Designing a minibinder against a DUF1330 domain

A methionine on a strand of the target offers a flexible, nonpolar side chain at this site, with an isoleucine, a glycine and several polar loop residues nearby. The target is a DUF1330 domain-containing protein from an Acidimicrobiales bacterium, and the binder is a helical chain of 76 residues. None of these binders was made or tested, so every structure and binding effect is a prediction.

Target sequence: MSTHVLVRYEIIDESAYQRYLELAGPTLAPHGGSLVAKGTETHHFEGGDSLSNFALLEFPNPDAAKAWYASDSYAEAKNARNGAGMMTLSIVES

Starting binder: QLNPPKVFRYFERKAREASPSERRRVERQAEFFIDEMERNEEDWIAAAGGTREGRREFRRLLRRLKRLLRRLRRLQ

Structure prediction before any mutation:
């Protein structure tokens, strides 16, 4: 069984957001995490999220995802993210 | 990092370019960003250097975004 983190986001400052990705990407593997999919809403049949982009992360279990989010290395990435865009992150069950 | 001029230009461009159906979405994004700024004001100001000038810039951006949001809600 695996745990997923659903990320929704919008980019305001592309260069600052790229810096966030450079810092955040390497933080996943030490916690068993990886990027499974990403994309952008291009058409809405019904409704639609206010943040049009998504990324789907996978972790071995919820505790691993929580440990990743709380880690010092991700905190550094999160500081770089401030003001670069809008983001939500949630653990989702499948 | 927070870059107040870039943030405001982003939202103003999105508001200007949005079709009528997309304006509601831009409104929700501005609301989200404003809410984040208000909830995390001290963290954002500290990340910007913690100076009096940075605090003034933060609050100026917040005021400008709130004015943009009010305009979006009334318009067009």
């Amino acid at each position: 069984m695996s745990t997923h983190v659903l990320v929704r986001y919008e980019i305001i400052d592309e260069s600052a957001y790229q810096r966030y990705l450079e810092l955040a990407g390497p933080t996943l593997a030490p916690h068993g995490g990886s990027l499974v999919a990403k994309g952008t809403e291009t058409h809405h049949f019904e409704g639609g999220d206010s943040l049009s982009n998504f990324a789907l992360l996978e972790f071995p279990n919820p505790d691993a995802a929580k440990a990743w989010y709380a880690s010092d290395s991700y905190a550094e990435a999160k500081n770089a993210r401030n003001g670069a865009g809008m983001m939500t992150l949630s653990i989702v069950e499948s | 990092q927070l870059n107040p001029p870039k943030v405001f230009r982003y939202f103003e461009r999105k508001a200007r370019e949005a079709s009528p159906s997309e304006r509601r979405r831009v409104e929700r994004q501005a609301e989200f960003f404003i809410d984040e700024m208000e909830r995390n004001e001290e963290d954002w100001i500290a990340a910007a250097g913690g100076t009096r000038e940075g605090r003034r810039e933060f609050r100026r951006l917040l005021r400008r975004l709130k004015r943009l949001l009010r305009r979006l809600r009334r318009l067009q």

Each step mutated the working design, the best binder so far, and was compared with it.

Step 1, K6->V + Y10->I, had a strongly negative predicted effect. In the binder's first helix, K6 had formed a salt bridge with target D13, and Y10 had rested against target I12. The variant could not be placed reliably. Losing a charge, losing a ring or adding two beta-branched residues to a helix could each have contributed.

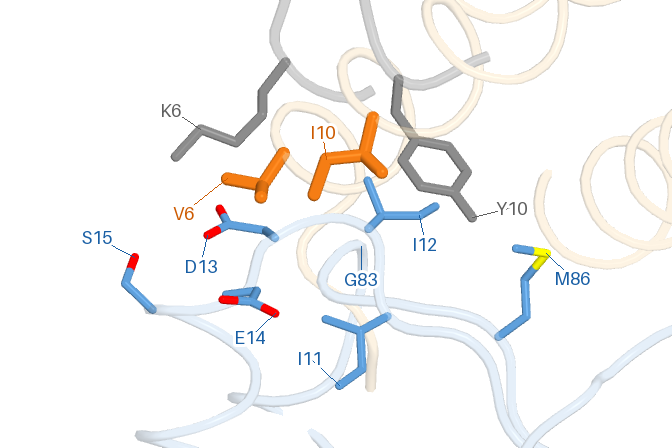
Y10->I and K6->V, laid onto the earlier pose near target I12, D13 and M86, with old side chains gray, new ones orange and target residues blue. These views use one predicted model apiece and draw its polar contacts as dashes; the discussion ignores those that don't recur across predictions.

Step 2, L2->M + Y10->W + Y44->-free positions aside, is written in full as L2->M + Y10->W + W44->Y, and it gave a better predicted binder. Where the tyrosine had reached only target I12, W10 spread over E10, I12 and M86 and hydrogen-bonded to the backbone of I11, as suits a broad ring with an NH donor. M2, near the binder's N-terminus, added packing on target G83. Y44, in the third helix, kept its contact with G83 and added packing and a hydrogen bond to target N82. All three were carried forward, their separate shares unknown.

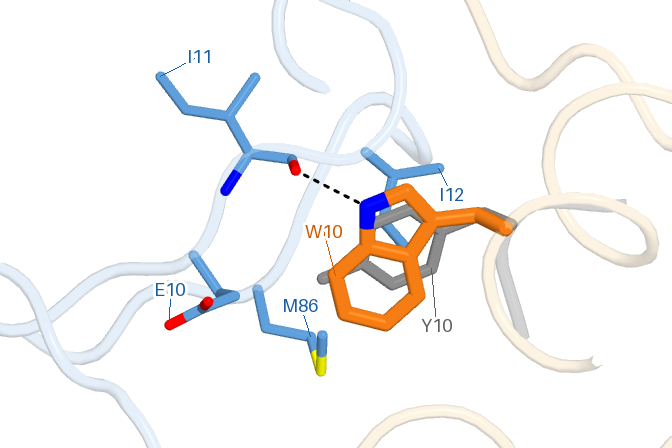
Y10->W beside target E10, I11, I12 and M86.

Step 3, N3->T + V7->F + Y44->W, was disfavored by the calculation. Binder F7 gained packing on target I12, and T3 lost only a faint contact. However, W44 gave up both interactions with target N82, and the binder's first two residues let go of the target. Weaker attachment around N82 may have outweighed the gain.

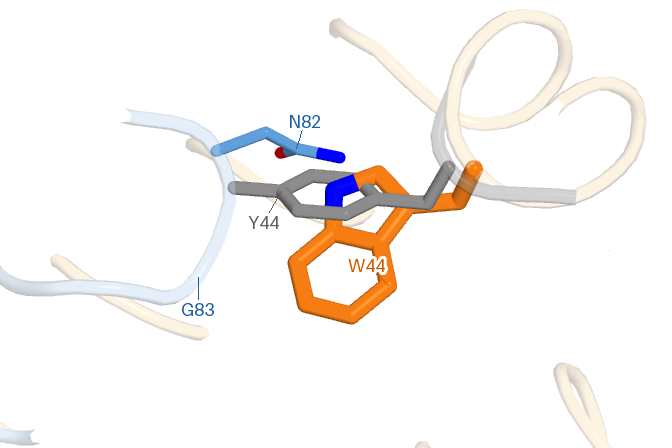
Y44->W beside target N82 and G83.

Step 4, Q1->H + W10->V, produced a far poorer predicted binder, with no dependable binding position. Binder Q1 had bonded to target A80 through its backbone, which histidine shares. The likelier cause was therefore valine, which has neither the reach nor the side-chain donor of W10.

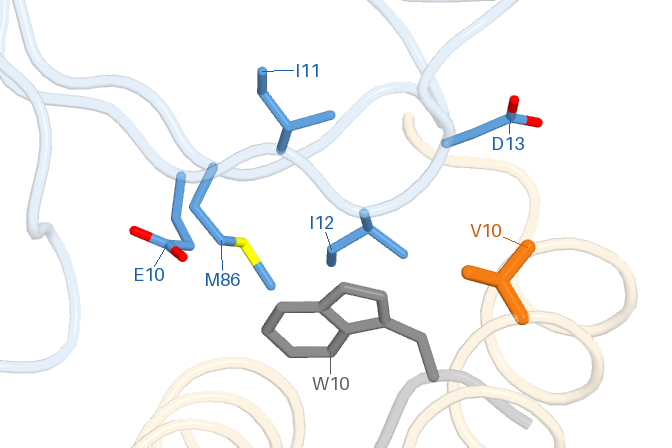
W10->V near target E10, I11, I12 and M86.

In step 5, F33->K, the predicted effect was negative. F33, in the binder's second helix, had covered target I12, G83 and M86. Lysine kept only M86 and bonded to the backbone of G85, while the binder's N-terminal contacts were lost. A positive charge probably sat badly on this largely nonpolar patch.

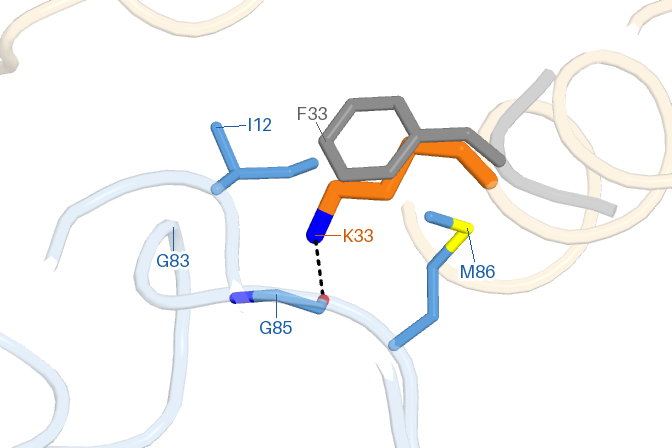
F33->K near target I12, G83, G85 and M86.

The calculation strongly disfavored step 6, W10->P + Y44->V. Binder P10 only grazed target I12, and V44 made no lasting contact. The binder shifted, with Q1 and N3 now bonding to target N82. Two aromatic contacts had gone together, and proline, lacking a backbone NH, may also have disturbed the first helix.

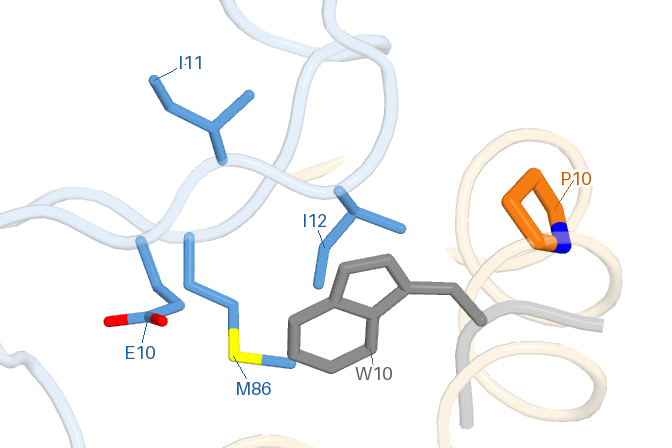
W10->P near target E10, I11, I12 and M86.

Step 7, K6->A + F33->Y, was neutral in the calculation and was not kept. Binder A6 lost the salt bridge to target D13, while Y33 preserved the ring's packing and added a hydrogen bond to the backbone of target G83. Either both effects were small or they canceled. The salt bridge appeared dispensable here, which points toward position 10 as the trouble in step 1.

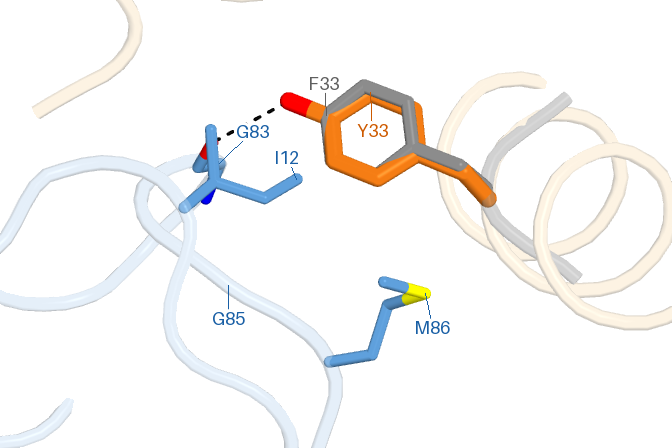
F33->Y beside target I12, G83, G85 and M86.

The predicted effect of step 8, R25->K, was positive. In the working design, this second-helix arginine had paired with target E41, bonded to the backbone of D49 and packed on S50. Lysine kept only the packing and added a hydrogen bond to target S52. Its smaller tip may have fitted this loop more easily, though the contacts alone do not explain the gain. K25 was retained.

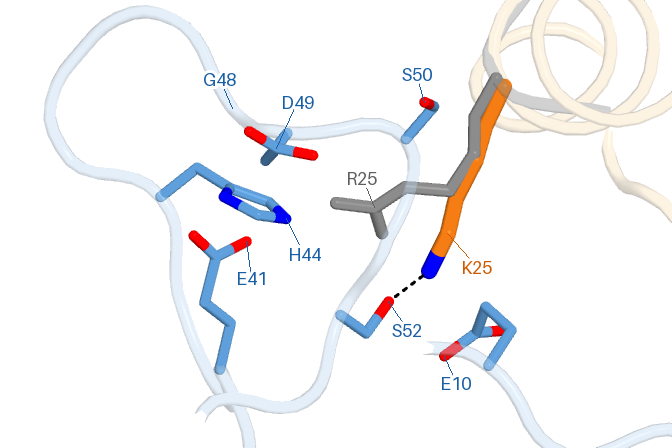
R25->K near target E41, D49, S50 and S52.

Step 9, D43->S + A47->S, was favored by the calculation. Neither of these third-helix positions had held a steady contact. Now binder S43 hydrogen-bonded to target N79 and N82, and S47 to N82 as well. Small hydroxyl side chains suit asparagine amides, since both can donate and accept hydrogen bonds. Packing on target G83 was gained by binder V7 and lost by Y44. Both serines entered the working design.

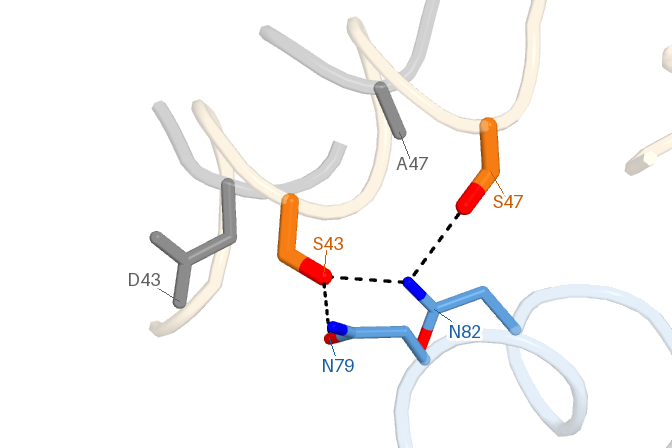
D43->S and A47->S beside target N79 and N82.

Step 10, F32->E, gave a poorer predicted binder. The second-helix ring had lain on target M86 and T88, whereas glutamate made only a hydrogen bond to target S50. One polar contact apparently could not repay the lost nonpolar packing.

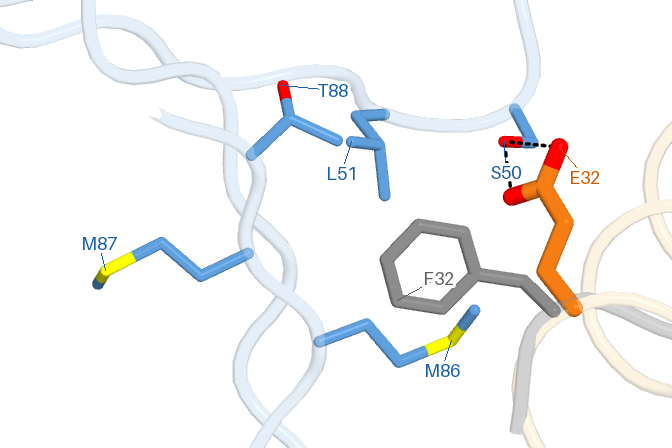
F32->E near target S50, M86 and T88.

For step 11, K14->G + Q29->G + S47->N, the predicted effect was strongly negative, and no reliable complex emerged. Binder Q29 had packed on target S50 and M86 and bonded to the S50 backbone, and S47 had bonded to target N82. K14 had no steady contact, but glycines tend to destabilize helices, so both the fold and the interface may have suffered.

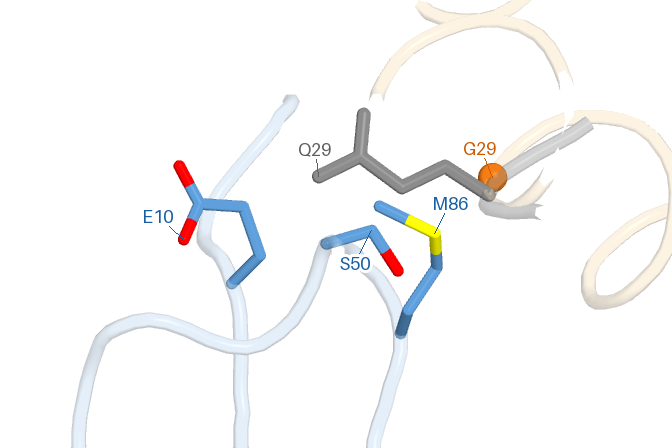
Q29->G near target E10, S50 and M86.

Step 12, V7->T + R28->Q + Q29->W, was disfavored by the calculation. Binder W29 kept the glutamine's contacts and also reached target E10, while Q28 settled against target S50. Yet T7 lost the valine's packing on target I12, binder W10 lost its bond to target I11, and K25 lost its bond to target S52. The bulky ring may have displaced its neighbors, although the polar threonine could also have been responsible.

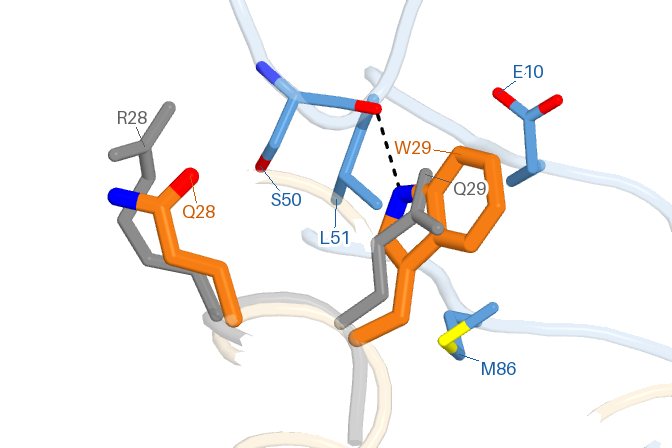
Q29->W and R28->Q near target E10, S50, L51 and M86.

Step 13, Y44->H, made a poorer predicted binder. Histidine still packed on target N82, and the N-terminal backbone bonds returned. However, binder S43 lost target N79, M2 lost its packing on N82, and V7 lost G83. Tyrosine may have helped to position these other contacts.

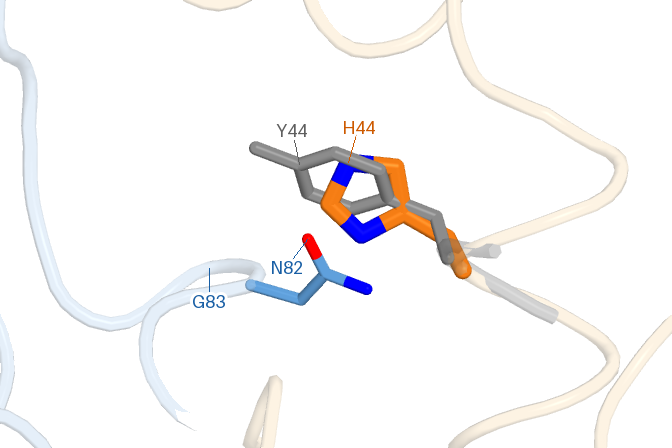
Y44->H beside target N82 and G83.

Step 14, K6->H + V7->I, left predicted binding essentially unchanged and was not adopted. Binder H6 traded the salt bridge for packing and a backbone hydrogen bond at target I12, while still touching D13. Binder I7 kept target G83 but lost I12, so the exchanges plausibly balanced.

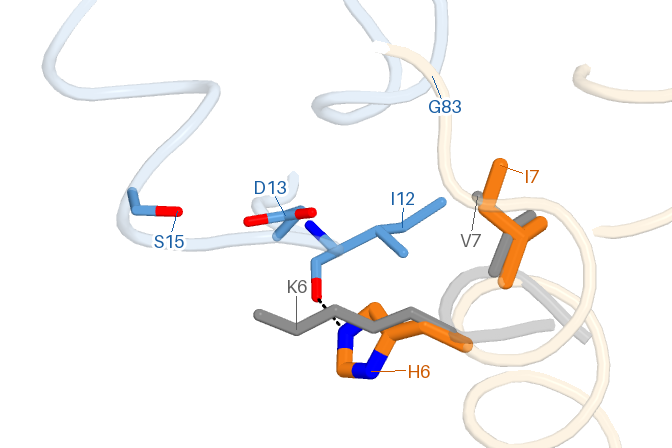
K6->H and V7->I near target I12, D13 and G83.

The predicted effect of step 15, V7->Q + S43->H + S47->D, was negative. Binder Q7 exchanged nonpolar packing for a hydrogen bond to the backbone of target G83. H43 still bonded to target N79 and N82 but lost a backbone bond, and D47 merely brushed them. Regained N-terminal backbone bonds seemingly did not compensate.

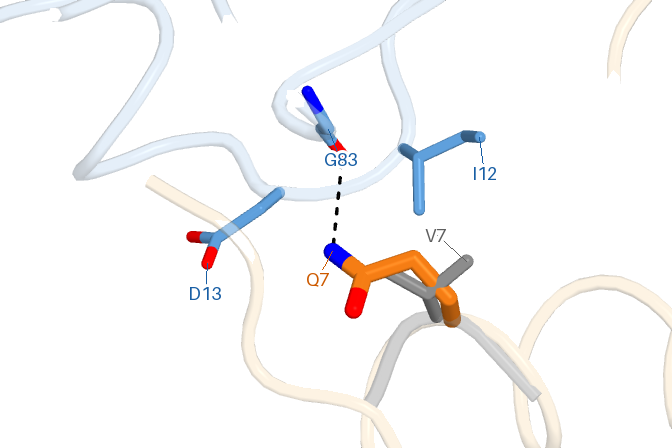
V7->Q near target I12, D13 and G83.

Step 16, S19->T + K25->R + F33->Q, was neither favored nor disfavored by the calculation and was not kept. Binder loop position 19 stayed clear of the target. R25 replaced the bond to target S52 with an E10 salt bridge and a bond to the S50 backbone, while Q33 only skimmed the patch that F33 had covered. The arginine may have offset that loss, or position 33 may tolerate an uncharged polar residue.

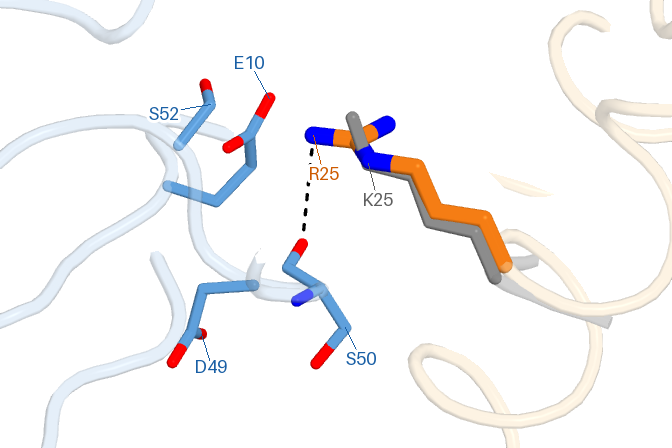
K25->R near target E10, D49, S50 and S52.

The best design was the one from step 9, carrying L2->M + Y10->W + R25->K + D43->S + W44->Y + A47->S. It was a far better predicted binder than the start, with a confidently modeled interface.

Final binder: QMNPPKVFRWFERKAREASPSERRKVERQAEFFIDEMERNEESYIASAGGTREGRREFRRLLRRLKRLLRRLRRLQ

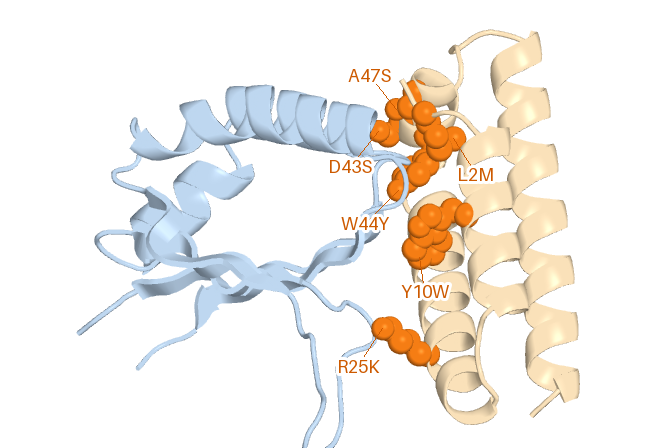
The final complex, with the target pale blue, the binder pale orange and the changed side chains as orange spheres.

The predictions favored nonpolar cover for target I12, G83 and M86, supplied by binder V7, W10, F11, F32 and F33. Position 10 appeared to need a large aromatic residue, since every variant without one fared far worse, although each carried another mutation. Around target N79 and N82, the calculation favored serines at binder 43 and 47 with tyrosine at 44. At the target's S50 loop it favored Q29 and K25, though the preference over arginine may depend on context. Binder position 6 was comparatively tolerant. The predictions argued against glutamate at 32, lysine at 33 and histidine at 44 and, less directly, against polar residues at 7 and glycine or proline within the helices.